# Editing an antibody against a YmaF family protein

Target, a YmaF family protein from Eubacteriales: MYARNKQPDHDQRPHVHEYRNETSVDDRHRHRMEGITGPVVQVGNSHIHYLCGSTSFDDGHRHFYTDYTGPARYSRDDSHFHEYNGYVAHAGDPLHVHKYHDKTGPAIYSHFY

Starting antibody Fv: VH: EVQLQQSGPVLVKPGASVKISCKASGYTFTSYGMHWVRQSNGKSLEWIGRIFPRYGFISYKHNFKDKASLTVDKSSSTAYMELHSLTSEDSAVYYCARDPFDYWGQGTTLTVSS VL: QAVVTQESALTTSPGETVTLTCRSSTGAITEFNFANWVQEKPDHLFTGLIAGTSNRAPGVPARFSGSLIGDKAALTITGAQTEDEAIYFCALLQGSLWVFGGGTKLTVL

Structure prediction before any mutation:
Amino acid sequence: MYARNKQPDHDQRPHVHEYRNETSVDDRHRHRMEGITGPVVQVGNSHIHYLCGSTSFDDGHRHFYTDYTGPARYSRDDSHFHEYNGYVAHAGDPLHVHKYHDKTGPAIYSHFY
Amino acid sequence: EVQLQQSGPVLVKPGASVKISCKASGYTFTSYGMHWVRQSNGKSLEWIGRIFPRYGFISYKHNFKDKASLTVDKSSSTAYMELHSLTSEDSAVYYCARDPFDYWGQGTTLTVSS
Amino acid sequence: QAVVTQESALTTSPGETVTLTCRSSTGAITEFNFANWVQEKPDHLFTGLIAGTSNRAPGVPARFSGSLIGDKAALTITGAQTEDEAIYFCALLQGSLWVFGGGTKLTVL
């Protein structure tokens, strides 16, 4: 069950999230996206994270991507994740894009973030 | 092809406000953040802020919190920056740039002259 | 408040390899600063080259590469060409804010 009421963002500790997904199939192939987000970006009474990287090498190319996650979604045990969705940048021959939509893994804490 | 088309140059007196537009085309507007940056004295770049159109989330550099207001119109794929209480120190060329700074608008020259 | 420092000017020749650097006053630059490199050509023509430290934007020539070297972010041009004469800015994510460096004027003679 997702949080039904927004609460003040209670996870103020520095953290990041891992992410991993497969893009949509376009031009008869797909790519894997994986990496670690940027640190907490406070927005209103929640937070988001920056995504930036390159996909796996498939069908002779990679796609660059950049995005921000949606706001934190807390589980009943007070762990949280973020949804993210968007399009990778144009690449390949012919030029094309892929869509993605997934959720991050749990928070990874460190004071160095 | 990705394009960011900005509104034309503006000449105003101190104390005025101005609204600069940035019309995006060639990509899914709501999937990319939009930055605003100014260039003064022909070289230095100052990041003003970023709006993420999907959620409307905004971050401002601290010295621009009361100077700039960022908005978007999703239906026209247009980002806006309103600048308030202008002084001669605000004279610069203002740019919109798509995150991650890969495509830039052509710039809007703002001249604040007494 | 963070200061992002770049060489003010560098000179190279066609065919040579040149490296531009970007340093932060707050400490070592890491992958979590998502270093960006932006090229400004005459008449304020801005183009992004590299994002997230090393990811080349679409259509950017392969001679441009980004990396972390020691505590700095770096843009390397392997086999510089005369059209690479430009001003190069780095931008770093620091918290929720982006900070631009002062720019490096690259001359190719």

The site combined strand residues, including Ile48, Tyr50, Phe64, Thr66 and Tyr68, with neighbouring loops. Initially, heavy-chain CDR-H2 lay against Tyr68, Val43 and Asn85, and CDR-H3 against Tyr50, Phe64 and Thr66. The light chain also met Tyr50 and Phe64, and reached Ile36, Val41 and Ser54.

Antibody residues carry the prefix H: (heavy) or L: (light) and are numbered sequentially along each chain; unprefixed residues belong to the target. Every structure and binding outcome here was computed, not measured.

## Round 1

Changing L:alanine 57 to leucine made predicted binding stronger. In CDR-L2, the alanine had no lasting contact with the target, whereas leucine reached Phe64. Covering this aromatic ring with a longer hydrophobic side chain probably explained the gain. The edit was kept.

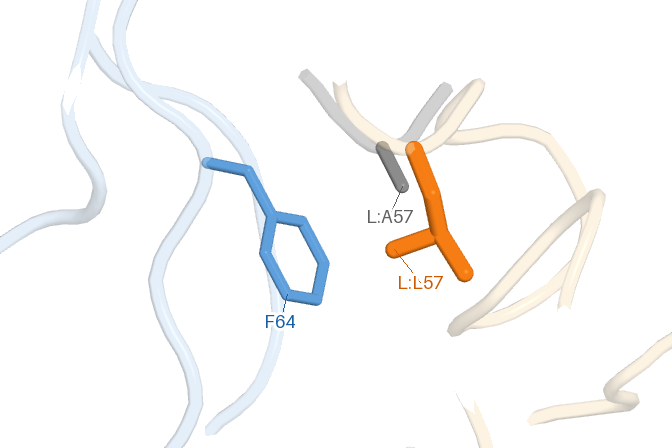
L:alanine 57 to leucine near Phe64, with the old side chain gray, the new one orange and target residues blue. Throughout, dashed lines are the polar contacts of just the one model drawn; the description keeps to bonds found in a majority of the models.

## Round 2

The edit L:phenylalanine 32 to leucine also strengthened predicted binding and was carried forward. Both side chains rested against Val16, Ile36 and Tyr113, so this CDR-L1 position gained no new partner. Leucine may have fitted the hydrophobic patch more comfortably than a rigid ring, but the contacts alone did not explain the gain.

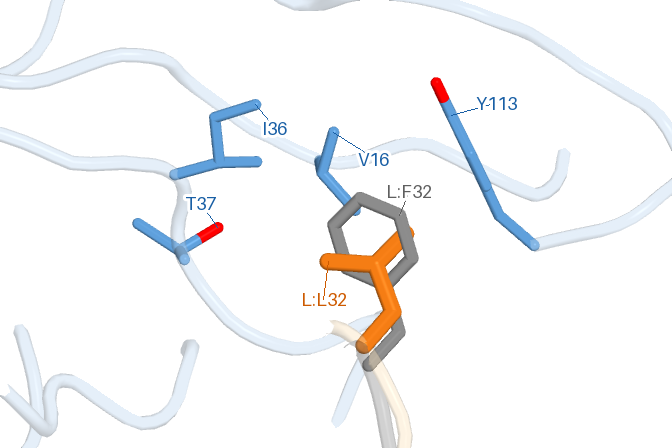
L:leucine replacing phenylalanine 32, with Val16, Ile36, Thr37 and Tyr113.

## Round 3

Together, L:leucine 32 to phenylalanine and L:asparagine 55 to serine gave much weaker predicted binding than the best design so far. The restored ring touched the same residues as leucine. In CDR-L2, L:Ser55 retained a hydrogen bond to Ser54 and contact with Phe64, but lost Gly53. Undoing round 2 plausibly contributed, though this pair could not separate the effects. Both edits were dropped.

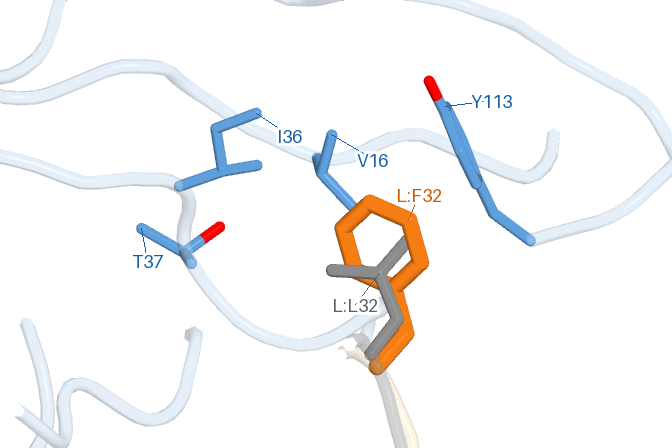
L:leucine 32 to phenylalanine beside Val16, Ile36, Thr37 and Tyr113.

## Round 4

With H:phenylalanine 52 to valine and H:phenylalanine 57 to serine, predicted binding became stronger. H:Val52 still lay against Tyr68. H:Ser57 kept the contact with Val43, gave up Ile48 and formed a hydrogen bond to the Gln42 backbone.

Between them, H:Tyr55 gained contacts with Ile48, Tyr68 and Thr69. Removing two bulky rings may have let this tyrosine settle onto the target, although neither edit could be credited alone. Both entered the best design so far.

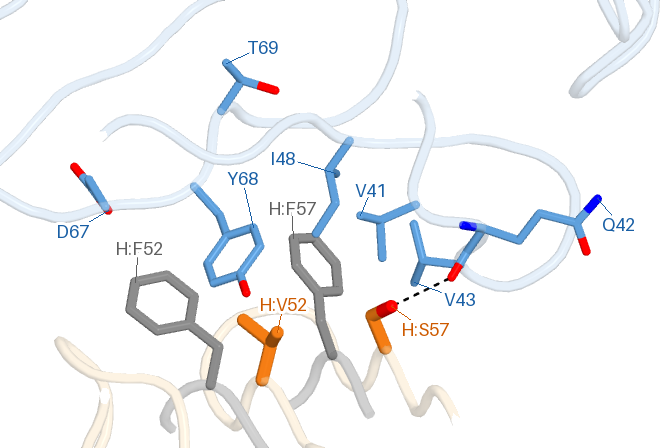
H:phenylalanine 52 to valine and H:phenylalanine 57 to serine, with Gln42, Val43, Ile48 and Tyr68.

## Round 5

Predicted binding weakened when H:serine 57 was changed to threonine. The new residue touched Val43 and Ile48 but lacked the hydrogen bond to Gln42, and H:Tyr55 lost contact with Tyr68. Threonine branches close to the backbone, so its extra methyl group may have crowded the loop. Serine stayed.

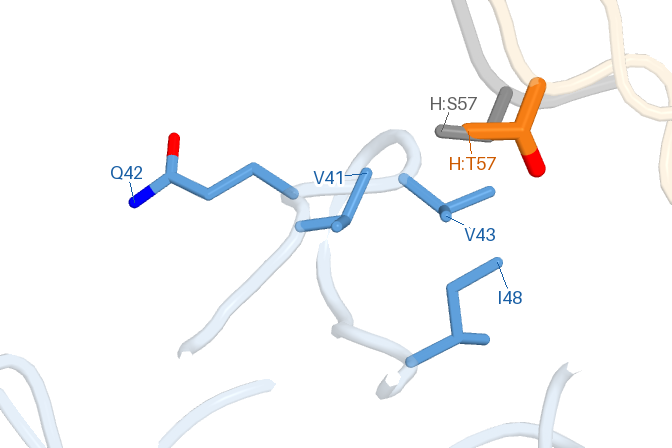
H:serine 57 to threonine among Val41, Gln42, Val43 and Ile48.

## Round 6

Combining H:arginine 54 to glycine with H:serine 57 to tyrosine led to weaker predicted binding. Glycine could not replace the arginine's hydrogen bonds to the side chain and backbone of Asn85. H:Tyr57 lay against Val43 and Ile48 without bonding to Gln42, while H:Tyr55 lost Ile48. The missing polar contacts, the returning bulk or both could have been responsible. Neither edit was kept.

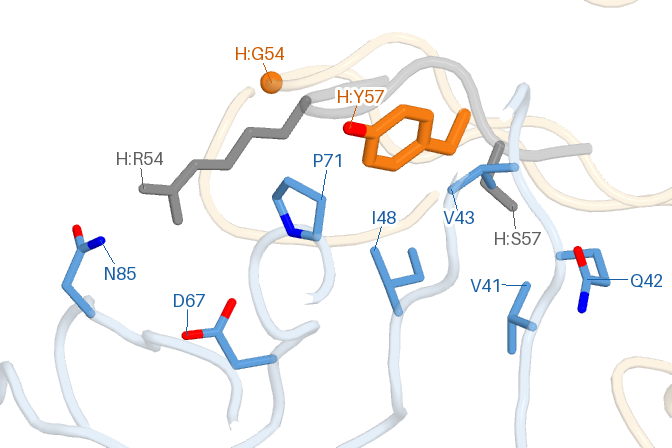
H:arginine 54 to glycine and H:serine 57 to tyrosine, with Gln42, Val43, Ile48 and Asn85.

## Round 7

Changing H:arginine 50 to leucine left predicted binding about the same. Leucine preserved the packing against Tyr68 but could not hydrogen-bond to it. Nearby, H:Tyr55 exchanged its contacts with Ile48 and Tyr68 for a hydrogen bond to Asn85, and H:Arg54 lost its bond to that residue's backbone. The bond from H:Arg50 thus seemed dispensable, or was offset by the rearrangement. Arginine remained.

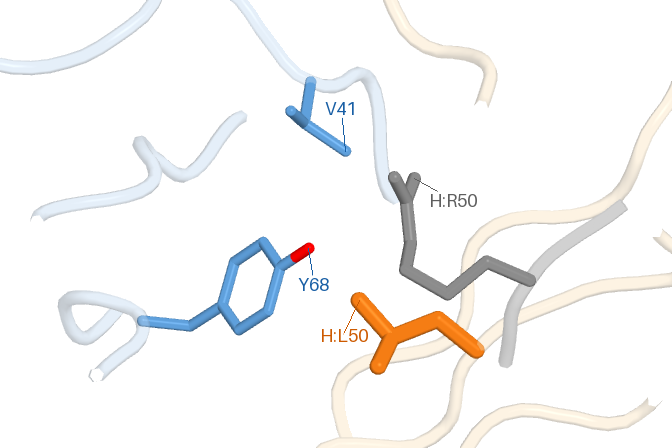
H:arginine 50 to leucine near Val41 and Tyr68.

## Round 8

The edit H:serine 57 to alanine made little difference to predicted binding and was not adopted. Alanine touched Val43 and Ile48, with no hydrogen bond to Gln42. Threonine had shown those same contacts yet fared worse, suggesting that small size mattered more here than the hydrogen bond.

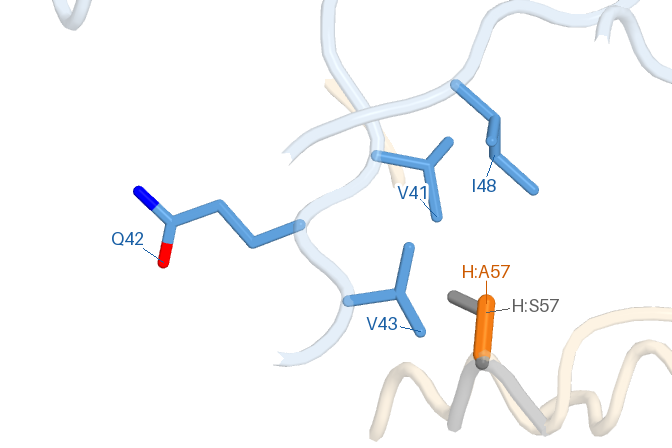
H:serine 57 to alanine, with Val41, Gln42, Val43 and Ile48.

## Round 9

Weaker predicted binding followed the framework edit L:alanine 51 to valine. Valine added Cys52 to the existing contact with Phe64, but L:Asn55 and L:Pro58 both lost their contact with that ring. The branched side chain probably disturbed how CDR-L2 enclosed Phe64, costing more than the new contact supplied. Alanine was retained.

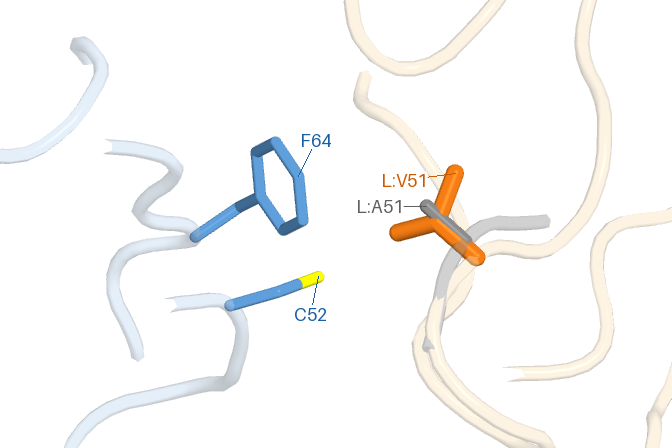
L:alanine 51 to valine beside Cys52 and Phe64.

## Round 10

After H:proline 100 was changed to alanine, predicted binding was essentially unchanged. Both residues touched Phe64. The adjacent H:Asp99 moved its packing and hydrogen bond from Tyr50 to Tyr68, while H:Arg50 lost its own bond to Tyr68. CDR-H3 apparently tolerated this exchange of partners and did not need the proline ring. The edit was not carried forward.

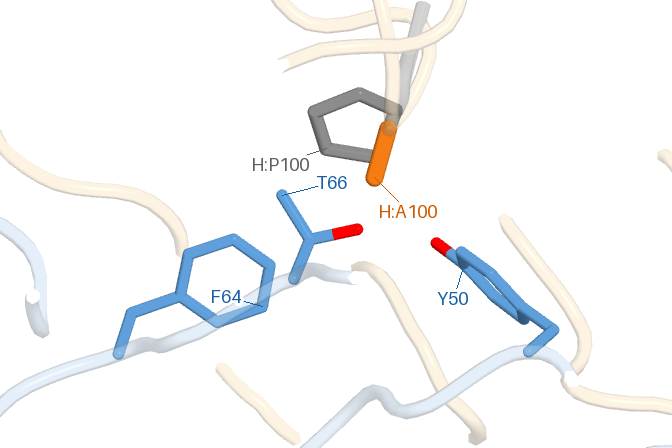
H:proline 100 to alanine, with Tyr50, Phe64 and Thr66.

## Round 11

Changing L:phenylalanine 34 to tryptophan made predicted binding far weaker. The phenylalanine, in CDR-L1, had fitted against Thr37, Gly38, Tyr50 and Cys52; tryptophan lost Cys52. H:Asp99 also lost its hydrogen bond to Thr66, and new bonds from H:Asp99 to Tyr68 and from H:Tyr55 to the Gly70 backbone did not compensate. The larger ring system probably fitted poorly and shifted the interface. It was discarded.

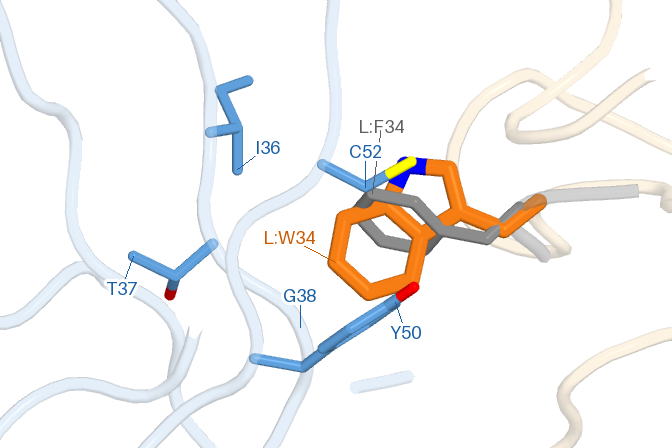
L:phenylalanine 34 to tryptophan among Ile36, Thr37, Gly38, Tyr50 and Cys52.

## Round 12

On its own, L:asparagine 55 to serine produced no clear change in predicted binding. Serine lost Gly53 but kept the contact with Phe64 and the hydrogen bonds to the side chain and backbone of Ser54. This pointed to L:Phe32, alone or in combination, as the likelier problem in round 3, although the heavy chain had since changed. Asparagine stayed.

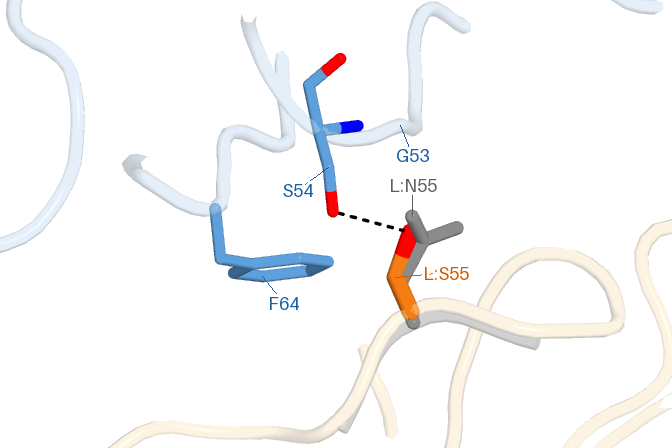
L:asparagine 55 to serine near Gly53, Ser54 and Phe64.

## Round 13

Predicted binding held roughly steady with L:proline 58 to valine. Proline had rested on Phe64, whereas valine only grazed Ala89 and His90. That contact with Phe64 therefore seemed expendable, perhaps because other residues still covered the ring. The best design so far kept proline.

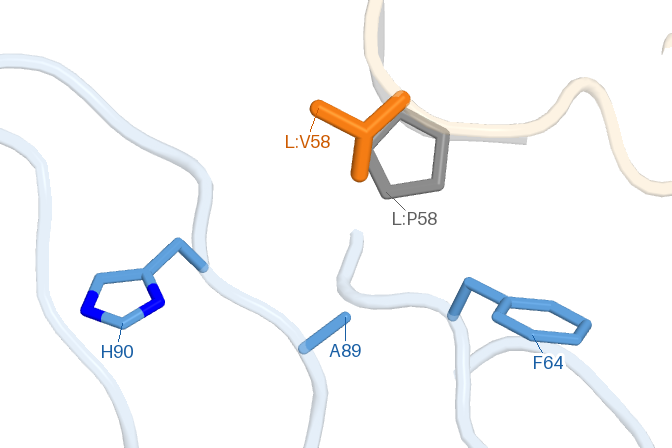
L:proline 58 to valine, with Phe64, Ala89 and His90.

## Round 14

The edit H:aspartate 99 to methionine weakened predicted binding and was dropped. Aspartate had packed against Tyr50 and hydrogen-bonded to both Tyr50 and Thr66. Methionine preserved only the packing, and H:Arg50 lost its bond to Tyr68. The target's hydroxyl groups here were probably better served by a carboxylate than by a hydrophobic chain.

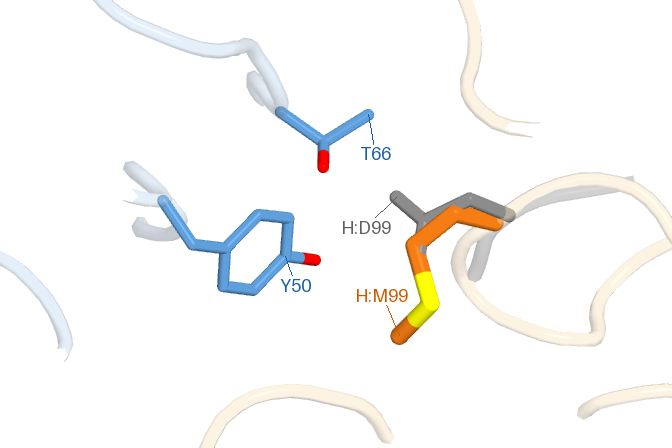
H:aspartate 99 to methionine beside Tyr50 and Thr66.

## Round 15

Pairing H:arginine 54 to asparagine with L:leucine 93 to tryptophan gave weaker predicted binding. Asparagine, though polar, was apparently too short to reach Asn85 and made no stable contact. In CDR-L3, leucine had only brushed Pro39 and Tyr50, while tryptophan packed against both and against Val41. As in round 6, a setback accompanied the loss of H:Arg54, but the second edit prevented assigning blame. Neither was kept.

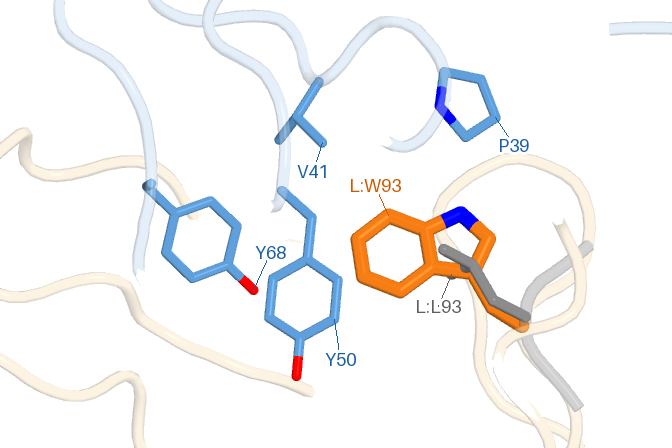
L:leucine 93 to tryptophan, with Pro39, Val41, Tyr50 and Tyr68.

## Round 16

With H:aspartate 99 changed to threonine, predicted binding was weaker. Threonine touched Tyr50 but, despite its hydroxyl, bonded to neither Tyr50 nor Thr66. H:Arg54 also lost its bond to the Asn85 backbone. Taken with the methionine result, this suggested that the position needed aspartate's reach and hydrogen-bond acceptors, not merely a polar group. Aspartate remained.

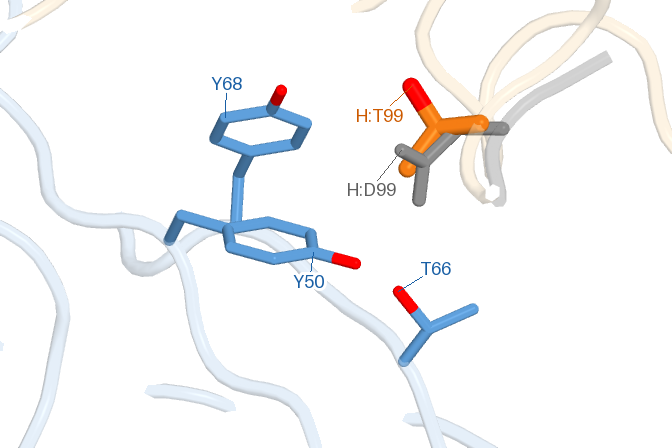
H:aspartate 99 to threonine near Tyr50, Thr66 and Tyr68.

## Round 17

Changing L:asparagine 55 to histidine left predicted binding much as it was. Histidine preserved the hydrogen bonds to Ser54 and the contacts with Gly53 and Phe64, and added packing against Ser54. This position seemed to accept varied sizes provided they could bond to Ser54. The edit was not adopted.

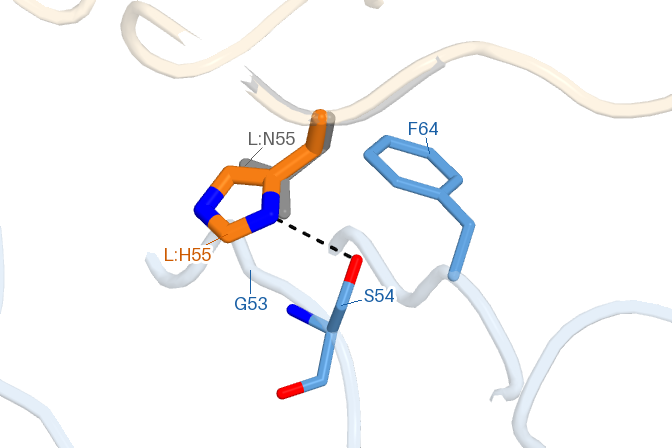
L:asparagine 55 to histidine, with Gly53, Ser54 and Phe64.

## The best design

The best design overall came from round 4 and carried L:Leu57, L:Leu32, H:Val52 and H:Ser57. Its predicted binding was far stronger than that of the starting antibody, and its interface was modelled with confidence.

Final sequence: VH: EVQLQQSGPVLVKPGASVKISCKASGYTFTSYGMHWVRQSNGKSLEWIGRIVPRYGSISYKHNFKDKASLTVDKSSSTAYMELHSLTSEDSAVYYCARDPFDYWGQGTTLTVSS VL: QAVVTQESALTTSPGETVTLTCRSSTGAITELNFANWVQEKPDHLFTGLIAGTSNRLPGVPARFSGSLIGDKAALTITGAQTEDEAIYFCALLQGSLWVFGGGTKLTVL

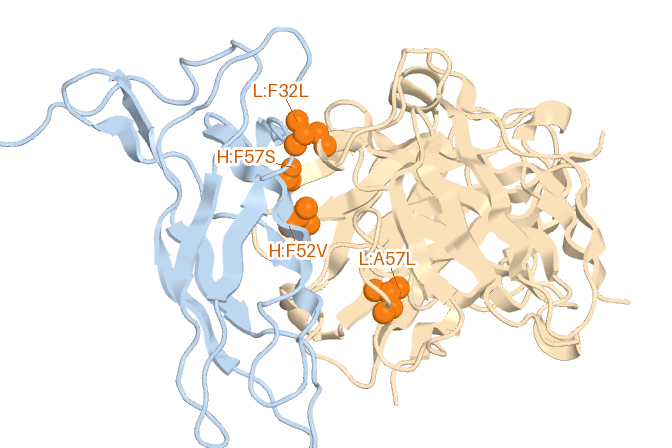
The whole final complex, with the target pale blue, the antibody pale orange and side chains that differ from the start as orange spheres.

## What this target wants from a binder

The predictions favored hydrophobic side chains that fitted without crowding: leucine at L:57 over Phe64, supported by a small alanine at L:51; leucine at L:32 against Ile36 and Tyr113; and phenylalanine at L:34 against Tyr50 and Cys52. In CDR-H2, they favored valine at H:52 together with serine or alanine at H:57, an arrangement in which H:Tyr55 spread across Ile48 and Tyr68 through Pro71.

The clearest polar preference was for aspartate at H:99, facing the hydroxyls of Tyr50 and Thr66. Keeping H:Arg54 for Asn85 looked prudent, though it was never edited alone. At L:55, asparagine, serine and histidine all supplied hydrogen bonds to Ser54. H:50, H:100 and L:58 each tolerated the one substitution tried.

The predictions argued against extra bulk at L:34, L:51 and H:57, against restoring phenylalanine at L:32, and against trading H:Asp99 for a side chain that only packed. An added contact was no assurance of stronger predicted binding, especially when neighbouring residues lost theirs.